# Edits to a minibinder against D-aminoacyl-tRNA deacylase from Bacillota

Target: MRAIVQRINSCVLSVDGKEVSRCGFGYLVLLGFTQGDTREKADYIVNRIVNMRIFRDGEGKLNLSLKEVGGQVMAVSNFTLYANPATGRRPDFSSALNHAEAKPLYDYTVNKFKELLGNVAQGAFGEHMHLETNLDGPVTVVFEK

Starting minibinder: GRRYRLDIDDIIRLAQKLKDNPGDVNNFLANSADVDVVDARVERFRDDDGDVYYVVTLTLREKDDDGDPDSPPYDDLIILYLDDDDDDDQ

Predicted structure:
Amino acid sequence: MRAIVQRINSCVLSVDGKEVSRCGFGYLVLLGFTQGDTREKADYIVNRIVNMRIFRDGEGKLNLSLKEVGGQVMAVSNFTLYANPATGRRPDFSSALNHAEAKPLYDYTVNKFKELLGNVAQGAFGEHMHLETNLDGPVTVVFEK
Amino acid sequence: GRRYRLDIDDIIRLAQKLKDNPGDVNNFLANSADVDVVDARVERFRDDDGDVYYVVTLTLREKDDDGDPDSPPYDDLIILYLDDDDDDDQ
Repeated sequence: MRAIVQRINSCVLSVDGKEVSRCGFGYLVLLGFTQGDTREKADYIVNRIVNMRIFRDGEGKLNLSLKEVGGQVMAVSNFTLYANPATGRRPDFSSALNHAEAKPLYDYTVNKFKELLGNVAQGAFGEHMHLETNLDGPVTVVFEK
Repeated sequence: GRRYRLDIDDIIRLAQKLKDNPGDVNNFLANSADVDVVDARVERFRDDDGDVYYVVTLTLREKDDDGDPDSPPYDDLIILYLDDDDDDDQ
């Protein structure tokens, strides 16, 4: 299971030119799922994201967690996180779960974020999403479990 | 000038290289033709739960078509929580 976390000032998600979801100050979380992924891996990654200290305190040090700054989360599924480097003329996505297998894990992961944080902005799973992101920093965190 | 950022594919490749060879970040960045690496630092930490993570601090500068500096340097901070292979299925 992979997660890419980006510190954001804002993110607006749209599908077919219509806004579907919006997140303020906090994290954009891109989630990728592969064969052998489990709810336990999702629990691990979600707990890490919620508890990690990557927000600056009054002295400019990375000492504050998402909850300490009152940050929000937008969680989206992105199967390209498991794209293999192309060895031919087309990318190989065989490491990514199909949508039917990934959807339950995505839903579980989103619900885990909601249990810890309350409100969570979601992606439109399986849709072609457009993200307008204002990055804070930038600071990017990669999780692989 | 505009700021260059590593895209998601570059970040995944960096994570894989650091998992295999933790001291080898400079070899990854030497393949980025549009950007000078002014400074690169990788630090390895263990958090309170015992998990290992890496903090990669890159100081980058974009170049114009002639290879001259196009903008002031800027920092990109990448934090990697990689699966630590404490698993010994051998």

All structures and effects described here come from a prediction model and may not reflect real binding.

## 1. I8V/D49Q

The I8V/D49Q variant is predicted to bind about as tightly as the starting design, our baseline. In the binder's first helix, the shorter valine keeps target I4 and trades target L30 for L81. Loop residue 49 gives up its salt bridge to target R48, which suggests that this pairing is dispensable. Neither edit is kept.

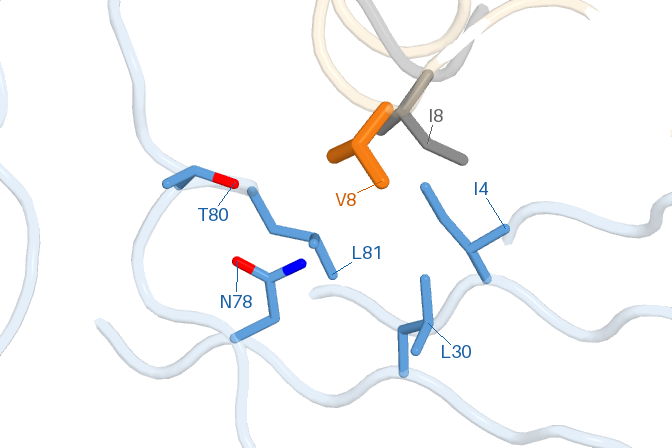
I8V near target I4, L30 and L81, with the old side chain gray, the new one orange and target residues blue. Only one of the repeated predictions is pictured each time, with dashes for its possible hydrogen bonds; only those that persist from model to model count as bonds in the text.

## 2. D51N/D76H

The predicted outcome of D51N/D76H is a large gain in binding. On the binder's third strand, which pairs with a target strand, H76 keeps the contact with target P138 and adds a hydrogen bond to T140. On the second strand, N51 still hydrogen-bonds to target Y44, though binder residues 49 and 51 lose their salt bridges to R48. Binder Y81 now lies against that arginine. The new hydrogen bond may contribute, but the edits cannot be separated. This becomes the baseline.

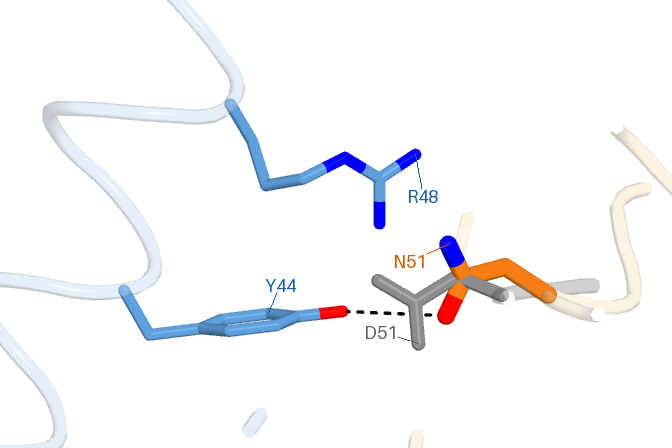
D51N with target Y44 and R48.

## 3. D47Y/I78T

With D47Y/I78T, predicted binding deteriorates sharply, and the model cannot place the binder reliably. Tyrosine removes the charge that paired the first strand with target R48. Threonine makes position 78, which only grazed target T140, smaller and more polar. Either could be responsible, and the baseline stands.

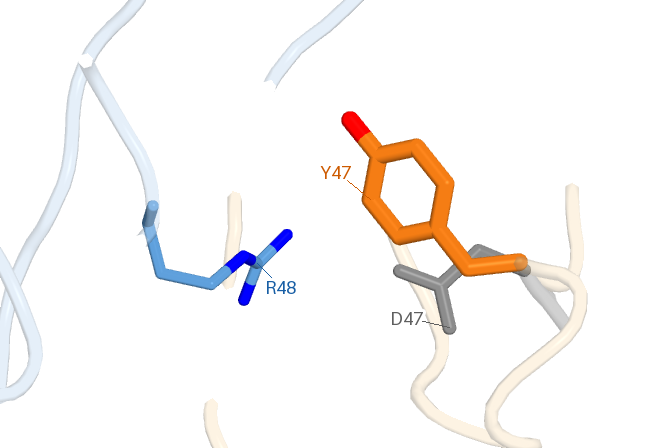
D47Y overlaid on the earlier design's pose, beside target R48.

## 4. H76M/L77K

Given H76M/L77K, expected binding drops steeply, with no dependable pose. Methionine cannot reproduce the histidine's hydrogen bond to target T140. Binder L77 rested on target V139 while its backbone bonded to P138 and T140, so lysine probably brings a charge into a nonpolar part of the strand pairing. Both edits are dropped.

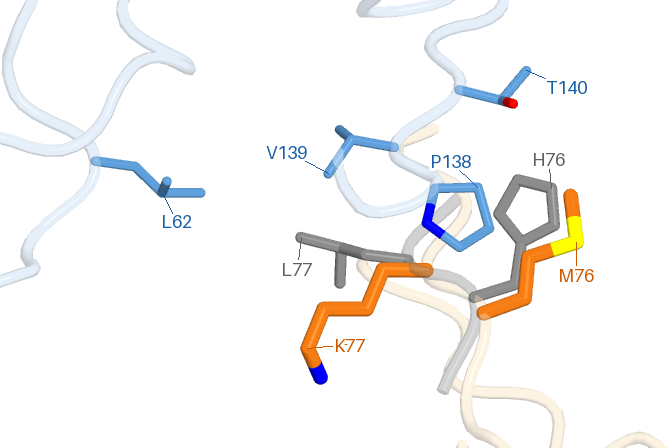
L77K and H76M with target L62, P138, V139 and T140.

## 5. Y74E/L77I/Y81F

The Y74E/L77I/Y81F variant is expected to bind far less tightly than the baseline, and its placement is uncertain. Along the third strand, glutamate replaces a ring that covered target P138, isoleucine shifts the branching next to target V139, and phenylalanine removes a hydroxyl near target R48. The first is chemically the most drastic, though that does not establish blame. None is kept.

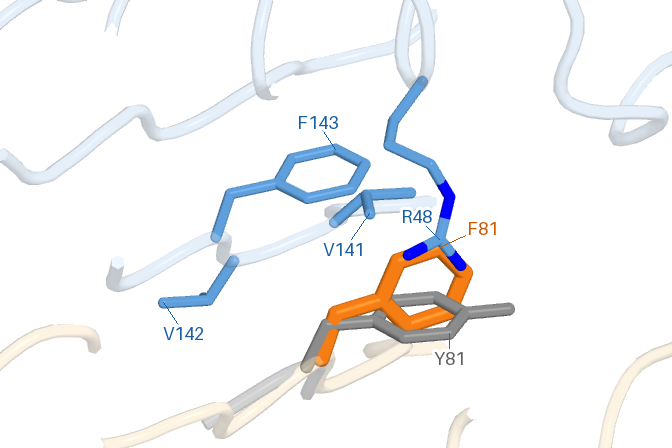
Y81F with target R48, V141, V142 and F143.

## 6. G1S/H76R/L82E

The computed outcome of G1S/H76R/L82E is a large loss of binding, without a trustworthy pose. Binder G1 had no consistent contact. Arginine replaces the compact ring beside target P138 and T140 with a long, charged chain, and E82 may bring a like charge near target E144. The baseline stays.

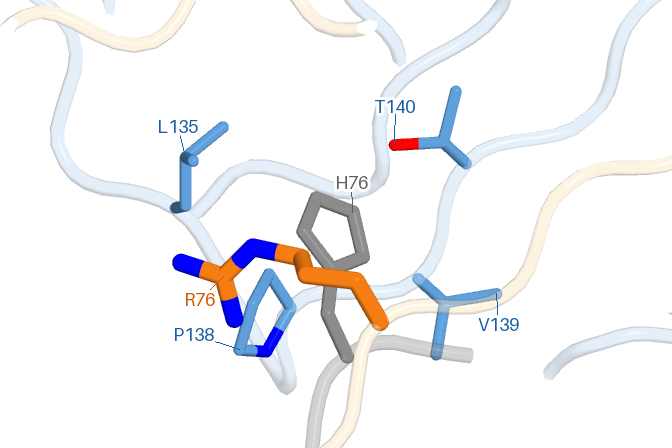
H76R overlaid on the earlier design's pose, with target L135, P138, V139 and T140.

## 7. I11L/Y81N/L82I

For I11L/Y81N/L82I, modelled binding falls well below the baseline. Binder Y81 lay across target R48, V141 and F143. Of these, the small, polar asparagine reaches only F143, and the backbone bond to target E144 goes too. In the helix, L11 only skims target T140, and K19 loses its salt bridge to E144. New contacts from I82 to target V142 and E144 apparently cannot compensate, and the edits are discarded.

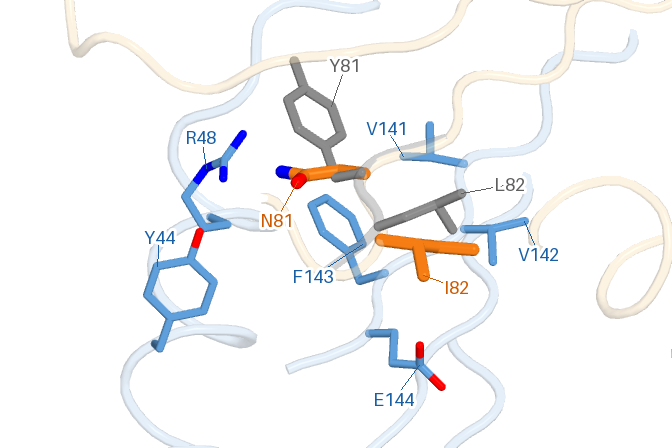
Y81N and L82I with target Y44, R48 and V141 through E144.

## 8. I11F/L80Y

Predicted binding, given I11F/L80Y, drops heavily, and no reliable complex emerges. Binder I11 and L80 sat against target T140 and V142, on the same face of the target strand. Aromatic rings at both positions may be too bulky there. The baseline is unchanged.

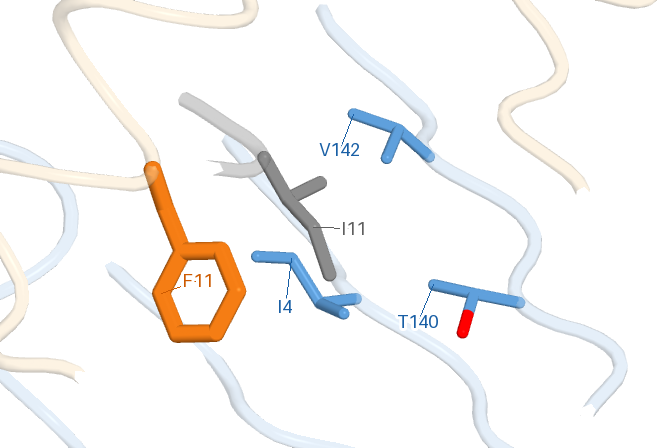
I11F overlaid on the earlier design's pose, with target I4, T140 and V142.

## 9. D75E/I78Q

The D75E/I78Q variant is predicted to bind much more weakly than the baseline, and the model finds no convincing placement. Binder D75 only brushed target G137 and P138, as I78 did T140, so the contacts do not explain this. Losing isoleucine, which favors strands, might unsettle the binder itself. Neither edit is kept.

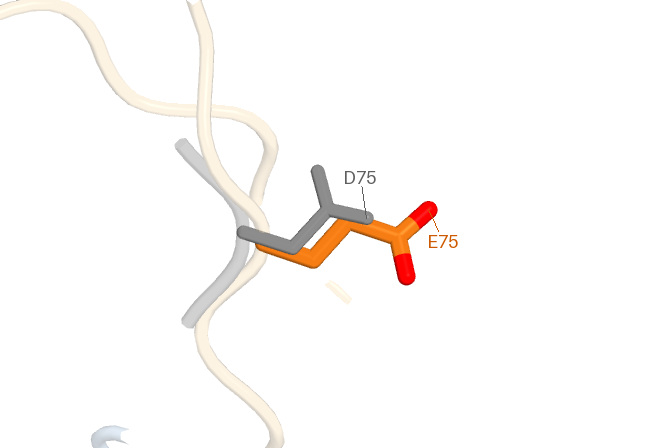
D75E, with no target residue close enough to be drawn.

## 10. R2Q/I78S

The expected outcome of R2Q/I78S is a large loss of binding, again with an uncertain pose. Binder R2, in the N-terminal loop, had no stable contact to lose. Every design with a polar residue at 78 has now fared badly, hinting at a structural role for the isoleucine, although each carried another edit. The baseline holds.

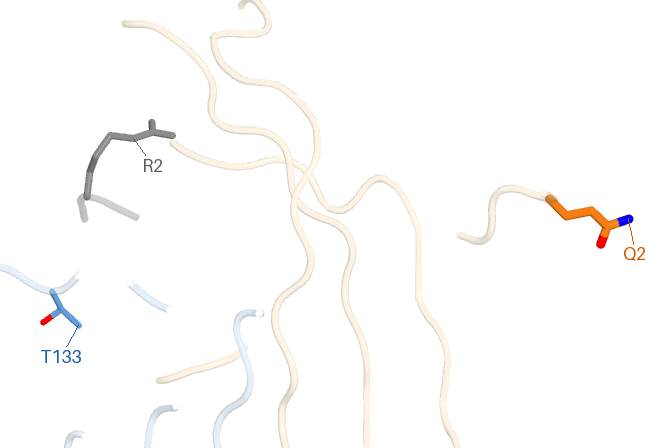
R2Q overlaid on the earlier design's pose, near target T133.

## 11. I12L/N51G/L80P

With I12L/N51G/L80P, predicted binding deteriorates. Binder L12 keeps its contacts with target I4 and L81, but G51 loses the hydrogen bond to target Y44, which binder D83 picks up. P80 hardly reaches target V142, and proline, lacking a backbone NH, generally suits a strand poorly. These edits are not carried forward.

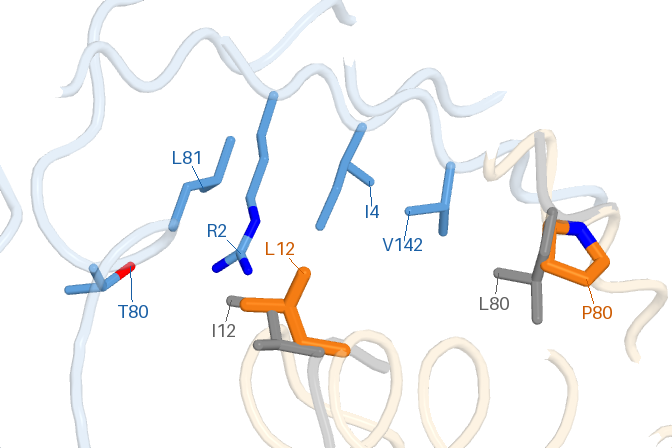
I12L and L80P with target R2, I4, T80, L81 and V142.

## 12. I11Y/I78G/I79T

Given I11Y/I78G/I79T, computed binding drops sharply, with no settled pose. Binder I79 is central to the pairing: its backbone bonds to target T140 and V142, and its side chain meets V141. Threonine offers less nonpolar surface, glycine next door probably loosens the strand, and Y11 may crowd target T140. The baseline remains.

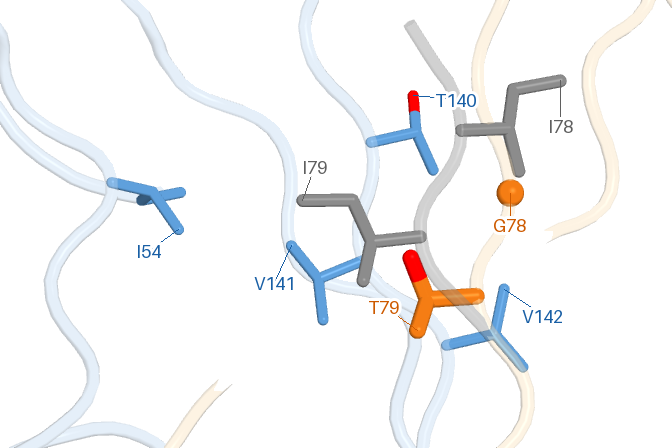
I79T and I78G overlaid on the earlier design's pose, with target I54, T140, V141 and V142.

## 13. R5T/Y81F

The R5T/Y81F variant is predicted to bind more tightly than the baseline. F81 preserves the tyrosine's contacts with target R48, V141 and F143, so these evidently need no hydroxyl. Neither residue at loop position 5 engages the target steadily, while binder I11 leaves target T140 and N51 loses its bond to Y44. The contacts do not account for the gain. This is the new baseline.

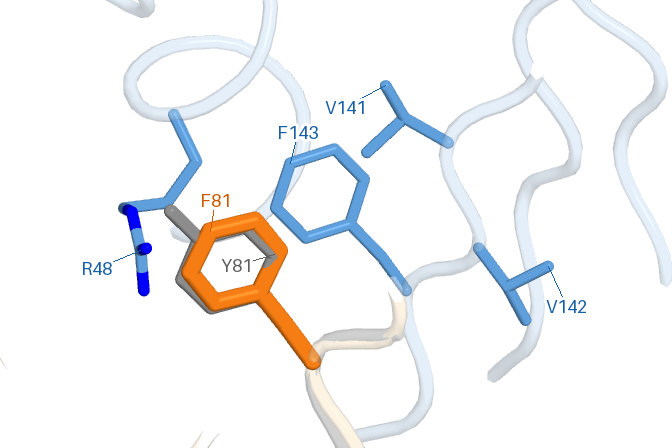
Y81F with target R48, V141, V142 and F143.

## 14. I12V/L80M/F81Y

The modelled outcome of I12V/L80M/F81Y is a gain in binding. The smaller V12 keeps target L81 and releases I4, which binder I11 now contacts. Flexible M80 stays on target V142, and the restored Y81 matches the phenylalanine's contacts. Binder I78 settles onto target T140 and R3 forms a salt bridge with target E132, while D47 loses its bridge to R48. A better fit of helix and strand is a plausible cause. All three edits enter the baseline.

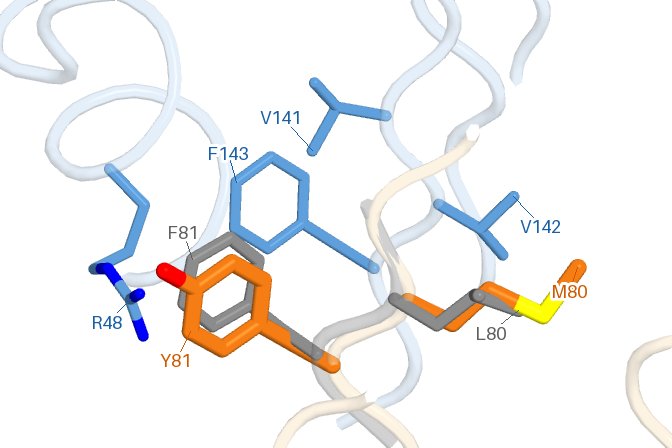
F81Y and L80M with target R48, V141, V142 and F143.

## 15. R2Y/Y81P/D83E

For R2Y/Y81P/D83E, expected binding falls below the baseline. P81 still touches target V141 and F143 but loses R48 and the backbone bonds to V142 and E144. Binder E83 also loses its backbone bond to E144, and Y2 loses the one binder R2 made to target L135. The pairing appears to fray at its end, and the edits are dropped.

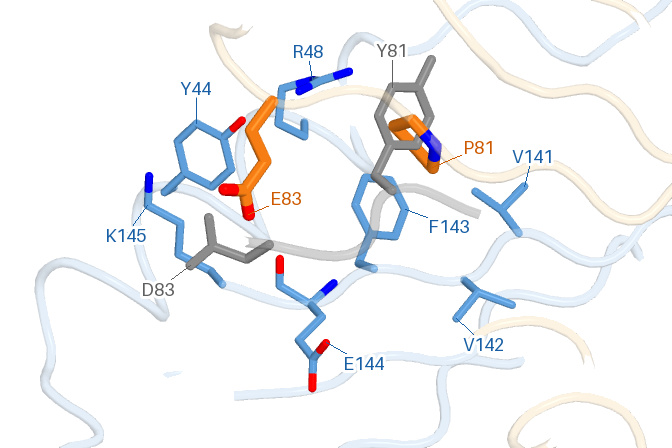
Y81P and D83E with target Y44, R48 and V141 through K145.

## 16. R2P/T5D/N51E

Predicted binding, given R2P/T5D/N51E, stays level. Binder E51 gains a hydrogen bond to target Y44 and a salt bridge to R48, and D47 regains its own bridge. Meanwhile the N-terminal loop loses its backbone bond and close fit to target L135, along with the bridge to E132. These changes may cancel, or may each matter little. The baseline is retained.

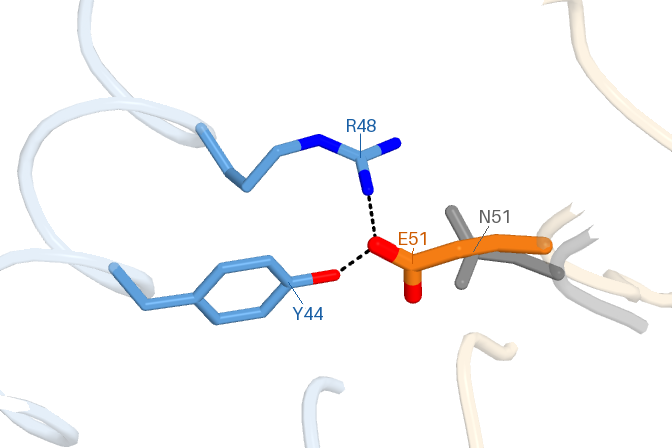
N51E with target Y44 and R48.

## 17. R3S/Y81F

The R3S/Y81F variant is expected to bind about as tightly as the baseline. Serine gives up the loop's salt bridge to target E132, while F81 keeps the tyrosine's contacts. That bridge seems to be worth little. Neither edit is adopted.

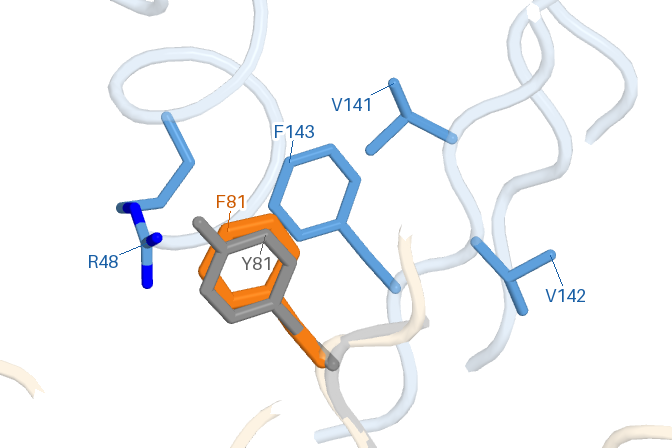
Y81F with target R48, V141, V142 and F143.

## 18. G1T/Y81F

The predicted outcome of G1T/Y81F is a loss of binding. Binder T1, like glycine, only brushes target N9, N134 and L135, and F81 retains its contacts. The bridge from binder R3 to target E132 disappears, but the previous design lost it harmlessly, so the contacts leave this unexplained. The baseline stands.

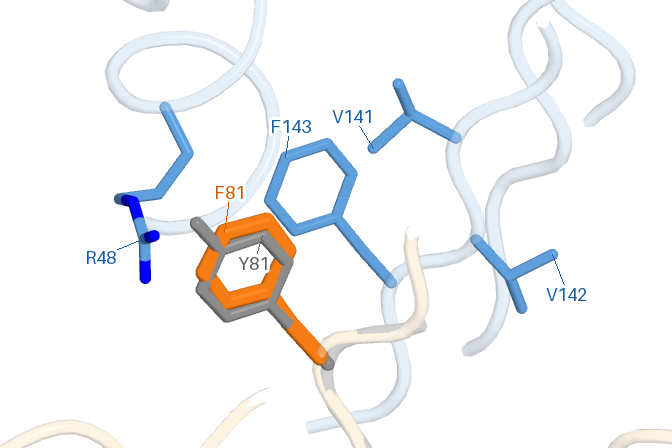
Y81F with target R48, V141, V142 and F143.

## The best design and what the target wants

Design 14 is the best overall. It carries R5T/I12V/D51N/D76H/L80M and is predicted to bind far better than the start, with a confidently modelled interface.

Final minibinder: GRRYTLDIDDIVRLAQKLKDNPGDVNNFLANSADVDVVDARVERFRDDDGNVYYVVTLTLREKDDDGDPDSPPYDHLIIMYLDDDDDDDQ

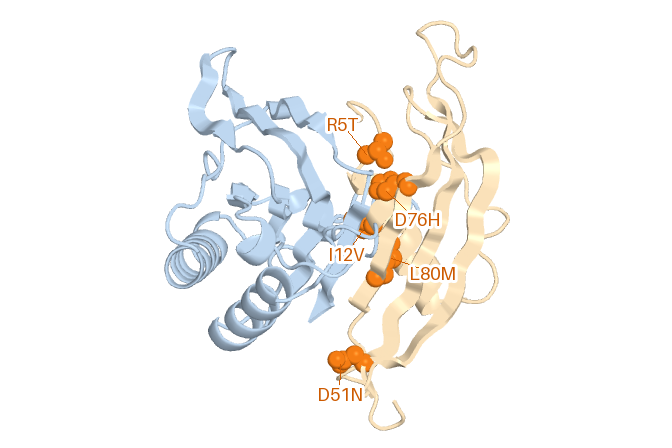
The final complex, with the target pale blue, the binder pale orange and side chains that differ from the start as orange spheres.

The predictions favor a binder strand that pairs with target P138 through E144, using the backbone of binder residues 77, 79, 81 and 83. They favor nonpolar L77 and I79 against target V139 and V141, and tyrosine or phenylalanine at 81 across target R48, V141 and F143. Histidine at 76 suits target P138 and T140, alongside isoleucine at 78 and methionine or leucine at 80, over target V142. The helix is best served by modest aliphatic side chains at 8, 11 and 12, facing target I4, L30 and L81. Salt bridges to target R48 and E132 look negotiable.

Edits always came in groups, so the cautions are inferences: avoid proline within the pairing strand, polar residues or glycine at 78, charge at 77, a small side chain at 81 and aromatic bulk at 11.